# Reading the interface of a minibinder for a PqqD family protein

The target was a PqqD family protein from Acidobacteriota, possibly just one domain of it, and the starting design was a 70-residue minibinder. Every structure and binding outcome here was computed, not measured.

Target sequence: MNSFPDEAFLAVVPFQALSSEPGEDGTVVLIRPKILSKRWTWLLRMMKKPNYRVKLDARGTAVWQACDGVRTVAEVAQVVAEAFPGEPDAIHRTALFIRELARGQFINLFHRPDPLS

Starting design: MSYFEEFQERLLERFERVIERGRERGEVEKVVRYVERRFSRIMGAFQDLMLGGWASVEVEDLSDYEEEER

Modelled complex:
């Protein structure tokens, strides 16, 4: 059976880690420093254009805005599924996007403590 | 660490060596502009590919750097 996302990932809590700006038509543009490593801050400071601008579409915006440090991945995916009822495979696609946002350091992922531990 | 972070670190280590050569030759500003252009293009493309269809990295106009170098 399984596959991504598994139950463990669905329980993770994503939280925005970077600033954003309003984009077109109610969307959002994420502002990411090109380098986040403290080791290389000196090079970042020498850049004339130190940030990437990452334009989100309507679905990406919905995910980003739902990553509030309170909702789990499953809850974020439900927000997307309800906002975009024609979106195929909304749970899977939302989870993939959250994983890539985390890999790119746009969000942090937190674990809610297991109540039995 | 993620493969994105590891890739970026290794790329920056290569560019650090390029910048050190520029310092030895008194060409730091020129070399830093070159590194900024190359790093921005490589990492922008990598990030854009990773994020998929719900996001896109905005294309930068890097031609301004070329005009300023003259």

The binder's first helix lay along the target's Ile35, Arg39, Trp40 and Trp42, while its second crossed the target's Lys34, Met47, Tyr52 and Phe106. A short binder strand then paired with the target's strand around Arg53 and Lys55. Each candidate made one substitution in the baseline, the best design up to that point.

Candidate 1. F4L was expected to weaken binding. The binder's Phe4, early in the first helix, had rested against the target's Arg32 and Gly104, but leucine reached only Gly104. The flat ring probably offered the arginine a better surface.

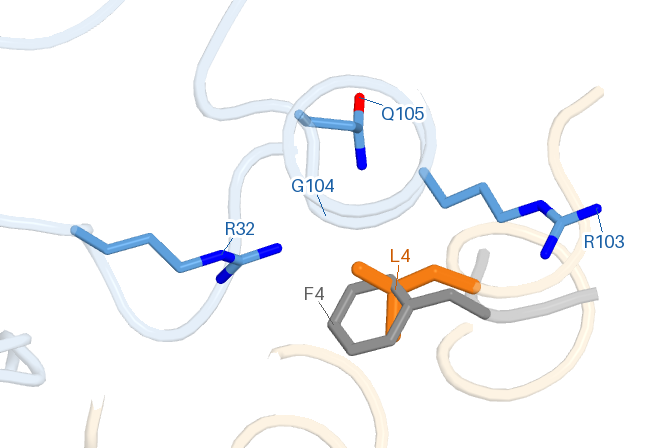
F4L near the target's Arg32 and Gly104, with the old side chain gray, the new one orange and target residues blue. Here and below, any dashes link polar atoms that lie close in one sampled model; the discussion ignores those that don't recur across predictions.

Candidate 2. Within the binder, W54P sharply decreased predicted affinity. Trp54, in the loop before the strand, had touched a broad target patch and made a backbone hydrogen bond with the target's Asp57. Proline kept only the target's Arg93 and Phe97, and the pose shifted. Its rigid backbone, which has no amide hydrogen, may have disrupted the pairing.

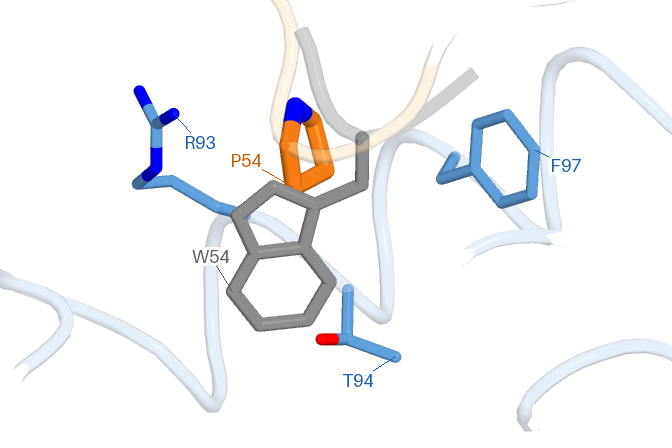
W54P near the target's Arg93, Thr94 and Phe97, with the old binder overlaid on the new pose.

Candidate 3. Consider E9Y, which improved modelled binding. In the first helix, Glu9 had formed hydrogen bonds to the target's Ser37 and Trp40 and a salt bridge to its Arg39. Tyrosine hydrogen-bonded to Arg39 and lay against Trp40, so aromatic packing apparently outweighed the lost charge pair. This became the baseline.

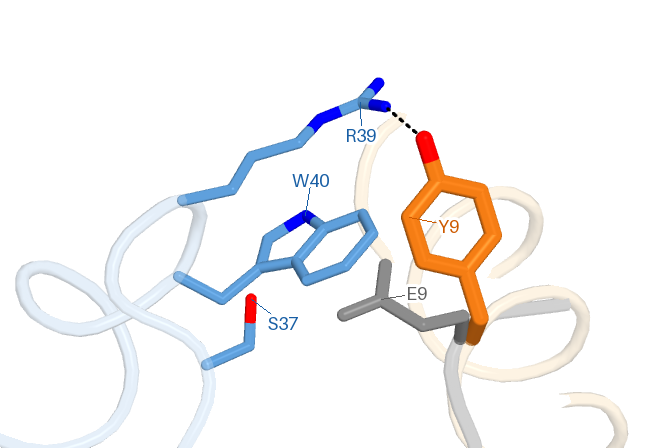
E9Y beside the target's Ser37, Arg39 and Trp40.

Candidate 4. The S40D variant showed far poorer predicted binding. Ser40, in the second helix, had hydrogen-bonded to the target's Lys34 and, through the backbone, to its Tyr52. Aspartate gained a salt bridge to Lys34, but both its own bond to Tyr52 and that of the binder's Gly44 disappeared. The site may have been too snug for a carboxylate.

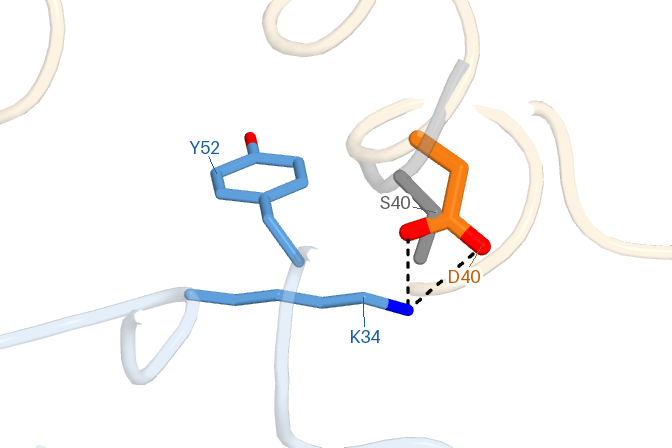
S40D with the target's Lys34 and Tyr52.

Candidate 5. With I19Q applied, computed binding fell steeply. Ile19, farther along the first helix, had nestled against the target's Trp42 and Leu43, whereas glutamine found no stable partner. The binder's Phe15 picked up both contacts, but the patch seemed to need a hydrophobic residue at position 19 itself.

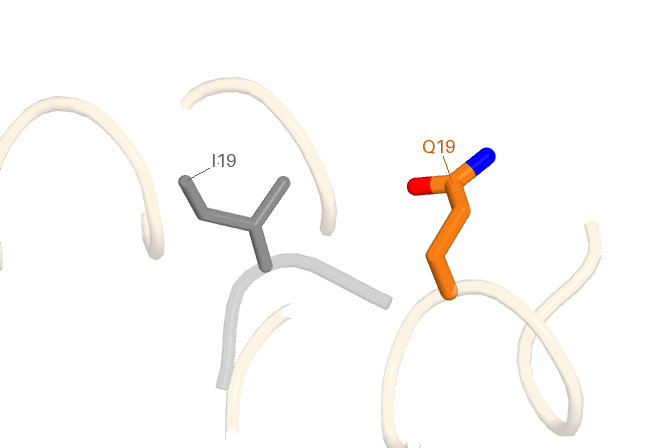
I19Q, with the old binder overlaid on the new pose and no target residue near enough to draw.

Candidate 6. The E60P variant was predicted to bind about as well as the baseline, which stayed in place. Glu60, in the loop after the strand, lost its salt bridge to the target's Lys34, and proline made no lasting contact. A new bridge from the binder's Asp64 to the target's Lys49 may have compensated.

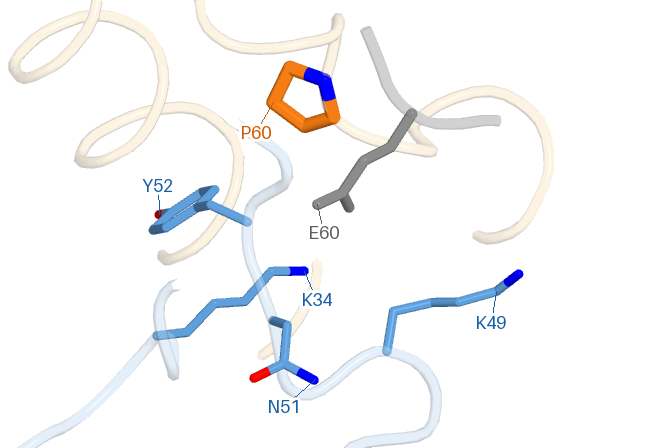
E60P near the target's Lys34, Lys49, Asn51 and Tyr52.

Candidate 7. L12D was expected to weaken binding severely. Leu12, midway along the first helix, had sat against the target's Ile35 and Trp40. Aspartate only grazed the target's Ser37, and the binder moved. A charge was probably a poor match for this greasy surface.

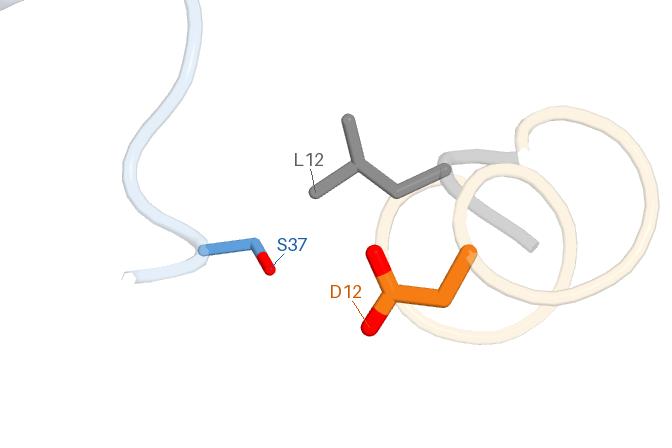
L12D near the target's Ser37, with the old binder overlaid on the new pose.

Candidate 8. The Q47M substitution increased predicted affinity. In the second helix, Gln47 had touched the target's Phe106; methionine kept that contact and added the target's Tyr52. A flexible, nonpolar chain plausibly suited the two rings better than an amide did. The baseline now carried E9Y/Q47M.

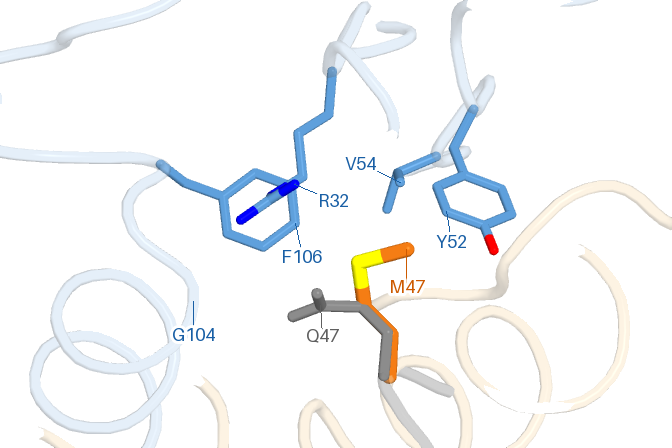
Q47M among the target's Arg32, Tyr52, Val54 and Phe106.

Candidate 9. Next came L12V, which worsened modelled binding. Valine still met the target's Trp40 but lost its Ile35. Being hydrophobic was apparently not enough without leucine's reach.

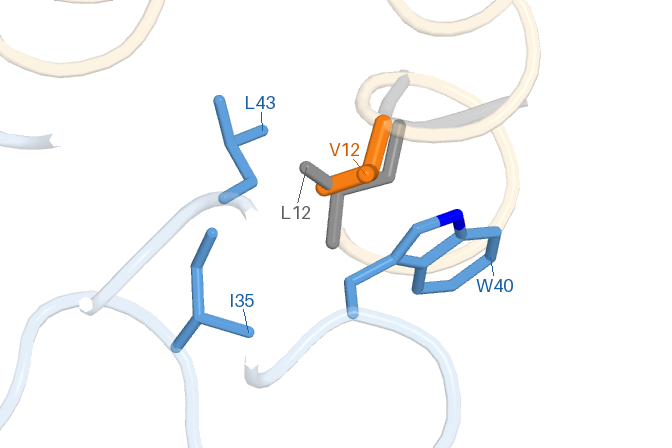
L12V beside the target's Ile35, Trp40 and Leu43.

Candidate 10. The E13H variant showed essentially unchanged predicted binding and was not kept. Glu13, in the first helix, had formed a salt bridge with the target's Arg39 and leaned on its Trp40. Histidine merely brushed both, suggesting those contacts contributed little.

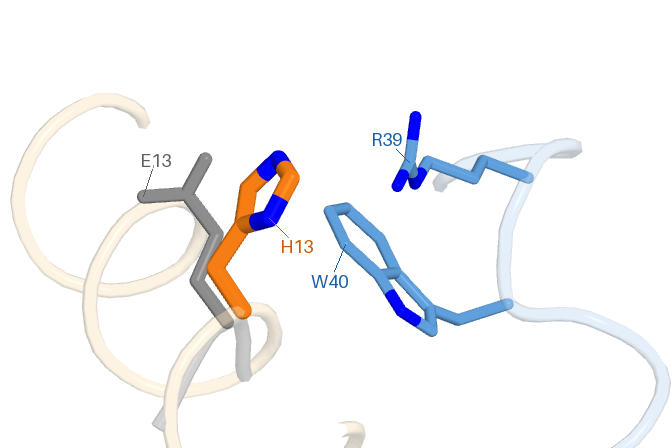
E13H beside the target's Arg39 and Trp40.

Candidate 11. When I19D was applied, computed binding dropped sharply. Like glutamine, aspartate failed to hold the target's Trp42 and Leu43, and the binder's distant Ser2 and Glu5 also lost hydrogen bonds. Ile19 may have helped seat the whole helix.

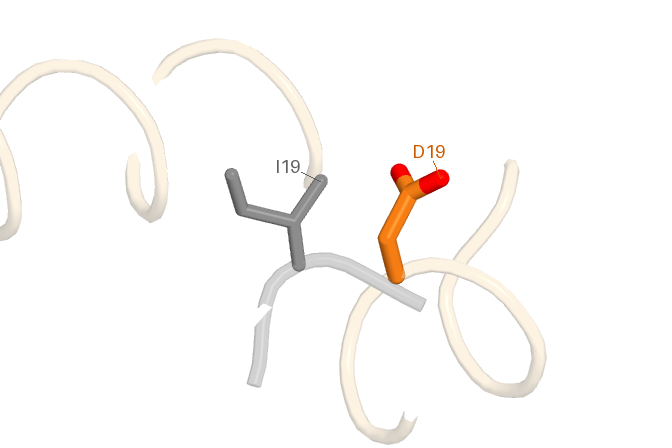
I19D, with the old binder overlaid on the new pose and no target residue within drawing range.

Candidate 12. The E58L variant was predicted to match the baseline, so Glu58 remained. Just past the binder's strand, leucine gave up a salt bridge to the target's Arg53 but kept the backbone bond to it, along with packing on the target's Arg53 and Lys55. The charge appeared dispensable.

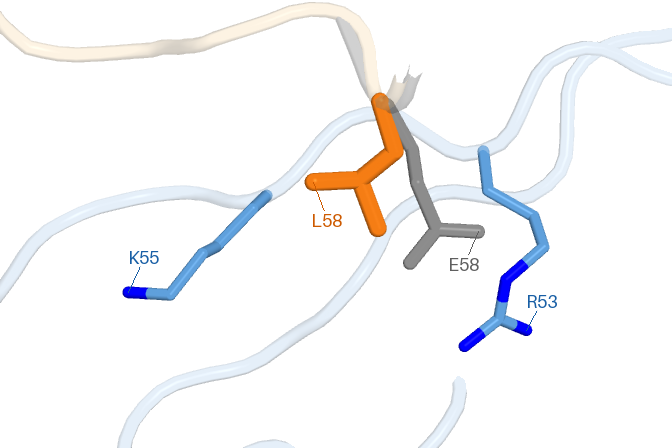
E58L against the target's Arg53 and Lys55.

Candidate 13. E5Y was expected to leave binding about as it was, and the baseline stood. Glu5, early in the first helix, had hydrogen-bonded to the target's Gln105 and rested against it. Tyrosine hardly reached that residue, so the interaction was probably minor.

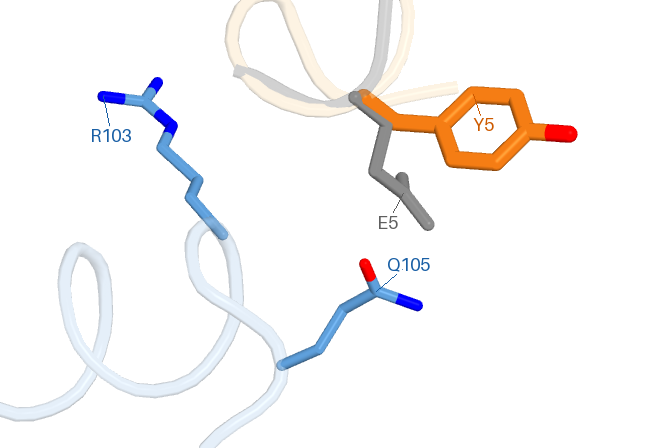
E5Y near the target's Arg103 and Gln105.

Candidate 14. The L12Q substitution decreased predicted affinity. Glutamine still touched the target's Ile35 and Trp40, though the binder's Gln8 lost its hydrogen bond to the backbone of the target's Lys34. With aspartate and valine, this suggested that position 12 needed both length and nonpolar character.

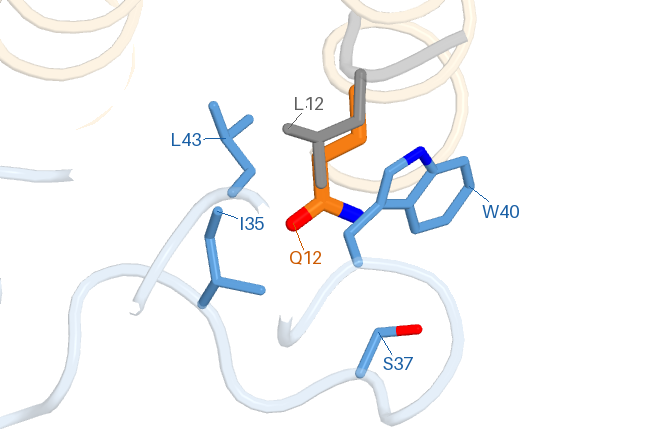
L12Q among the target's Ile35, Ser37, Trp40 and Leu43.

Candidate 15. Consider S40I, which made modelled binding much worse. Isoleucine kept the packing on the target's Lys34 and the backbone bond to its Tyr52, but could not hydrogen-bond to the lysine. The binder's Asp64 also lost its salt bridge to the target's Lys49. Added bulk and the missing hydroxyl may both have hurt.

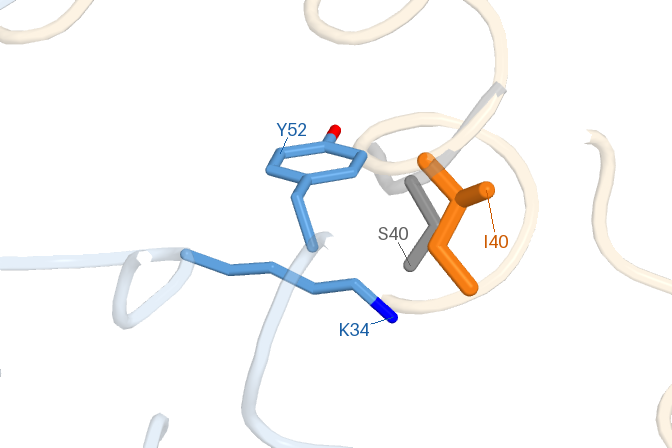
S40I with the target's Lys34 and Tyr52.

Candidate 16. The S40R variant showed much poorer predicted binding. Arginine lost serine's contacts with the target's Lys34 and only skimmed its Tyr52. Charge repulsion may have contributed, but acidic, nonpolar and basic replacements had all fared badly, pointing to serine's small size as the common factor.

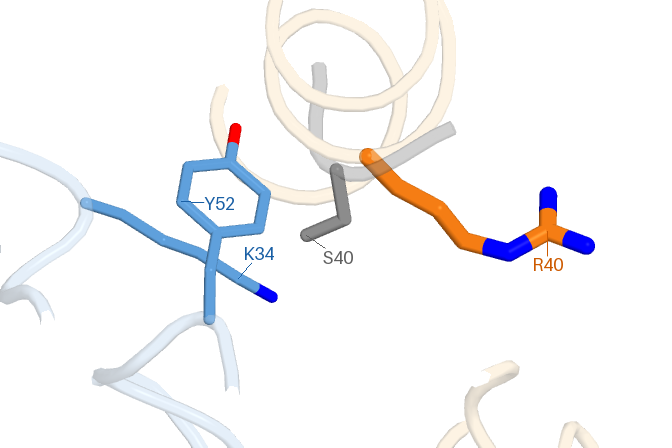
S40R near the target's Lys34 and Tyr52.

Candidate 17. With W54N applied, computed binding stayed roughly flat, and Trp54 was retained. Asparagine shed most of tryptophan's packing, still touching the target's Asp57 and Phe97. It kept the backbone bond to Asp57 and added another hydrogen bond there. Set beside proline, this suggested that the backbone pairing mattered more than the large ring.

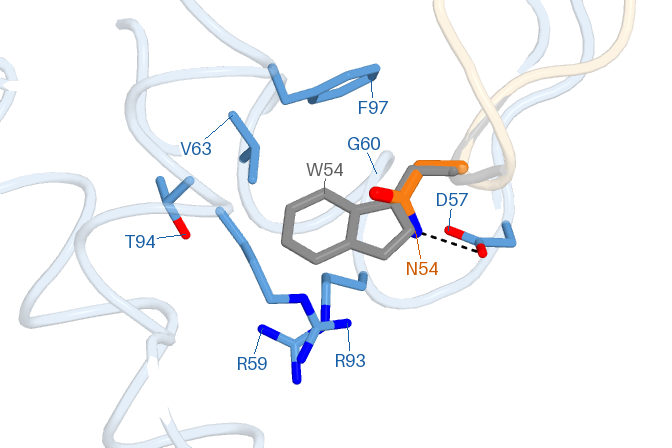
W54N near the target's Asp57, Arg93, Thr94 and Phe97.

The best design overall was E9Y/Q47M, which had a confidently modelled interface and was predicted to bind better than the start.

Final design: MSYFEEFQYRLLERFERVIERGRERGEVEKVVRYVERRFSRIMGAFMDLMLGGWASVEVEDLSDYEEEER

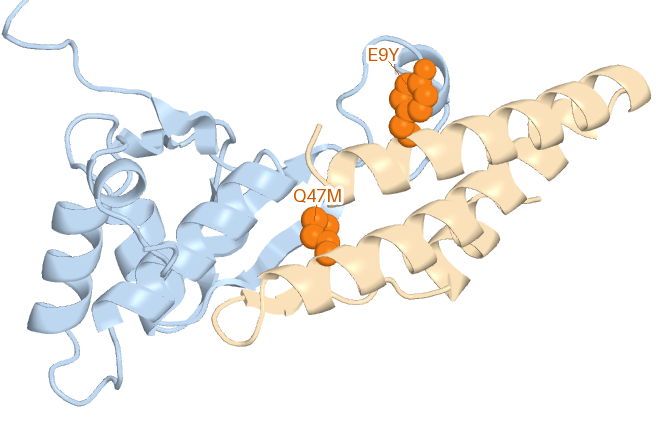
The final complex, with the target pale blue, the binder pale orange and the substituted side chains as orange spheres.

For this target, the predictions favored well-fitted hydrophobic and aromatic contacts. On the binder's first helix, that meant phenylalanine at 4 against the target's Arg32, tyrosine at 9 against its Arg39 and Trp40, leucine at 12 across its Ile35 and Trp40, and isoleucine at 19 on its Trp42 and Leu43. On the second helix, they favored a small serine at 40 beside the target's Lys34, and methionine at 47 against its Tyr52 and Phe106. Binder position 54 appeared to need a backbone able to pair with the target's Asp57.

The binder's glutamates at 5, 13, 58 and 60 each tolerated the one replacement tried. The predictions argued against polar or charged residues at 12 and 19, shorter side chains at 4 and 12, larger ones at 40, and proline at 54.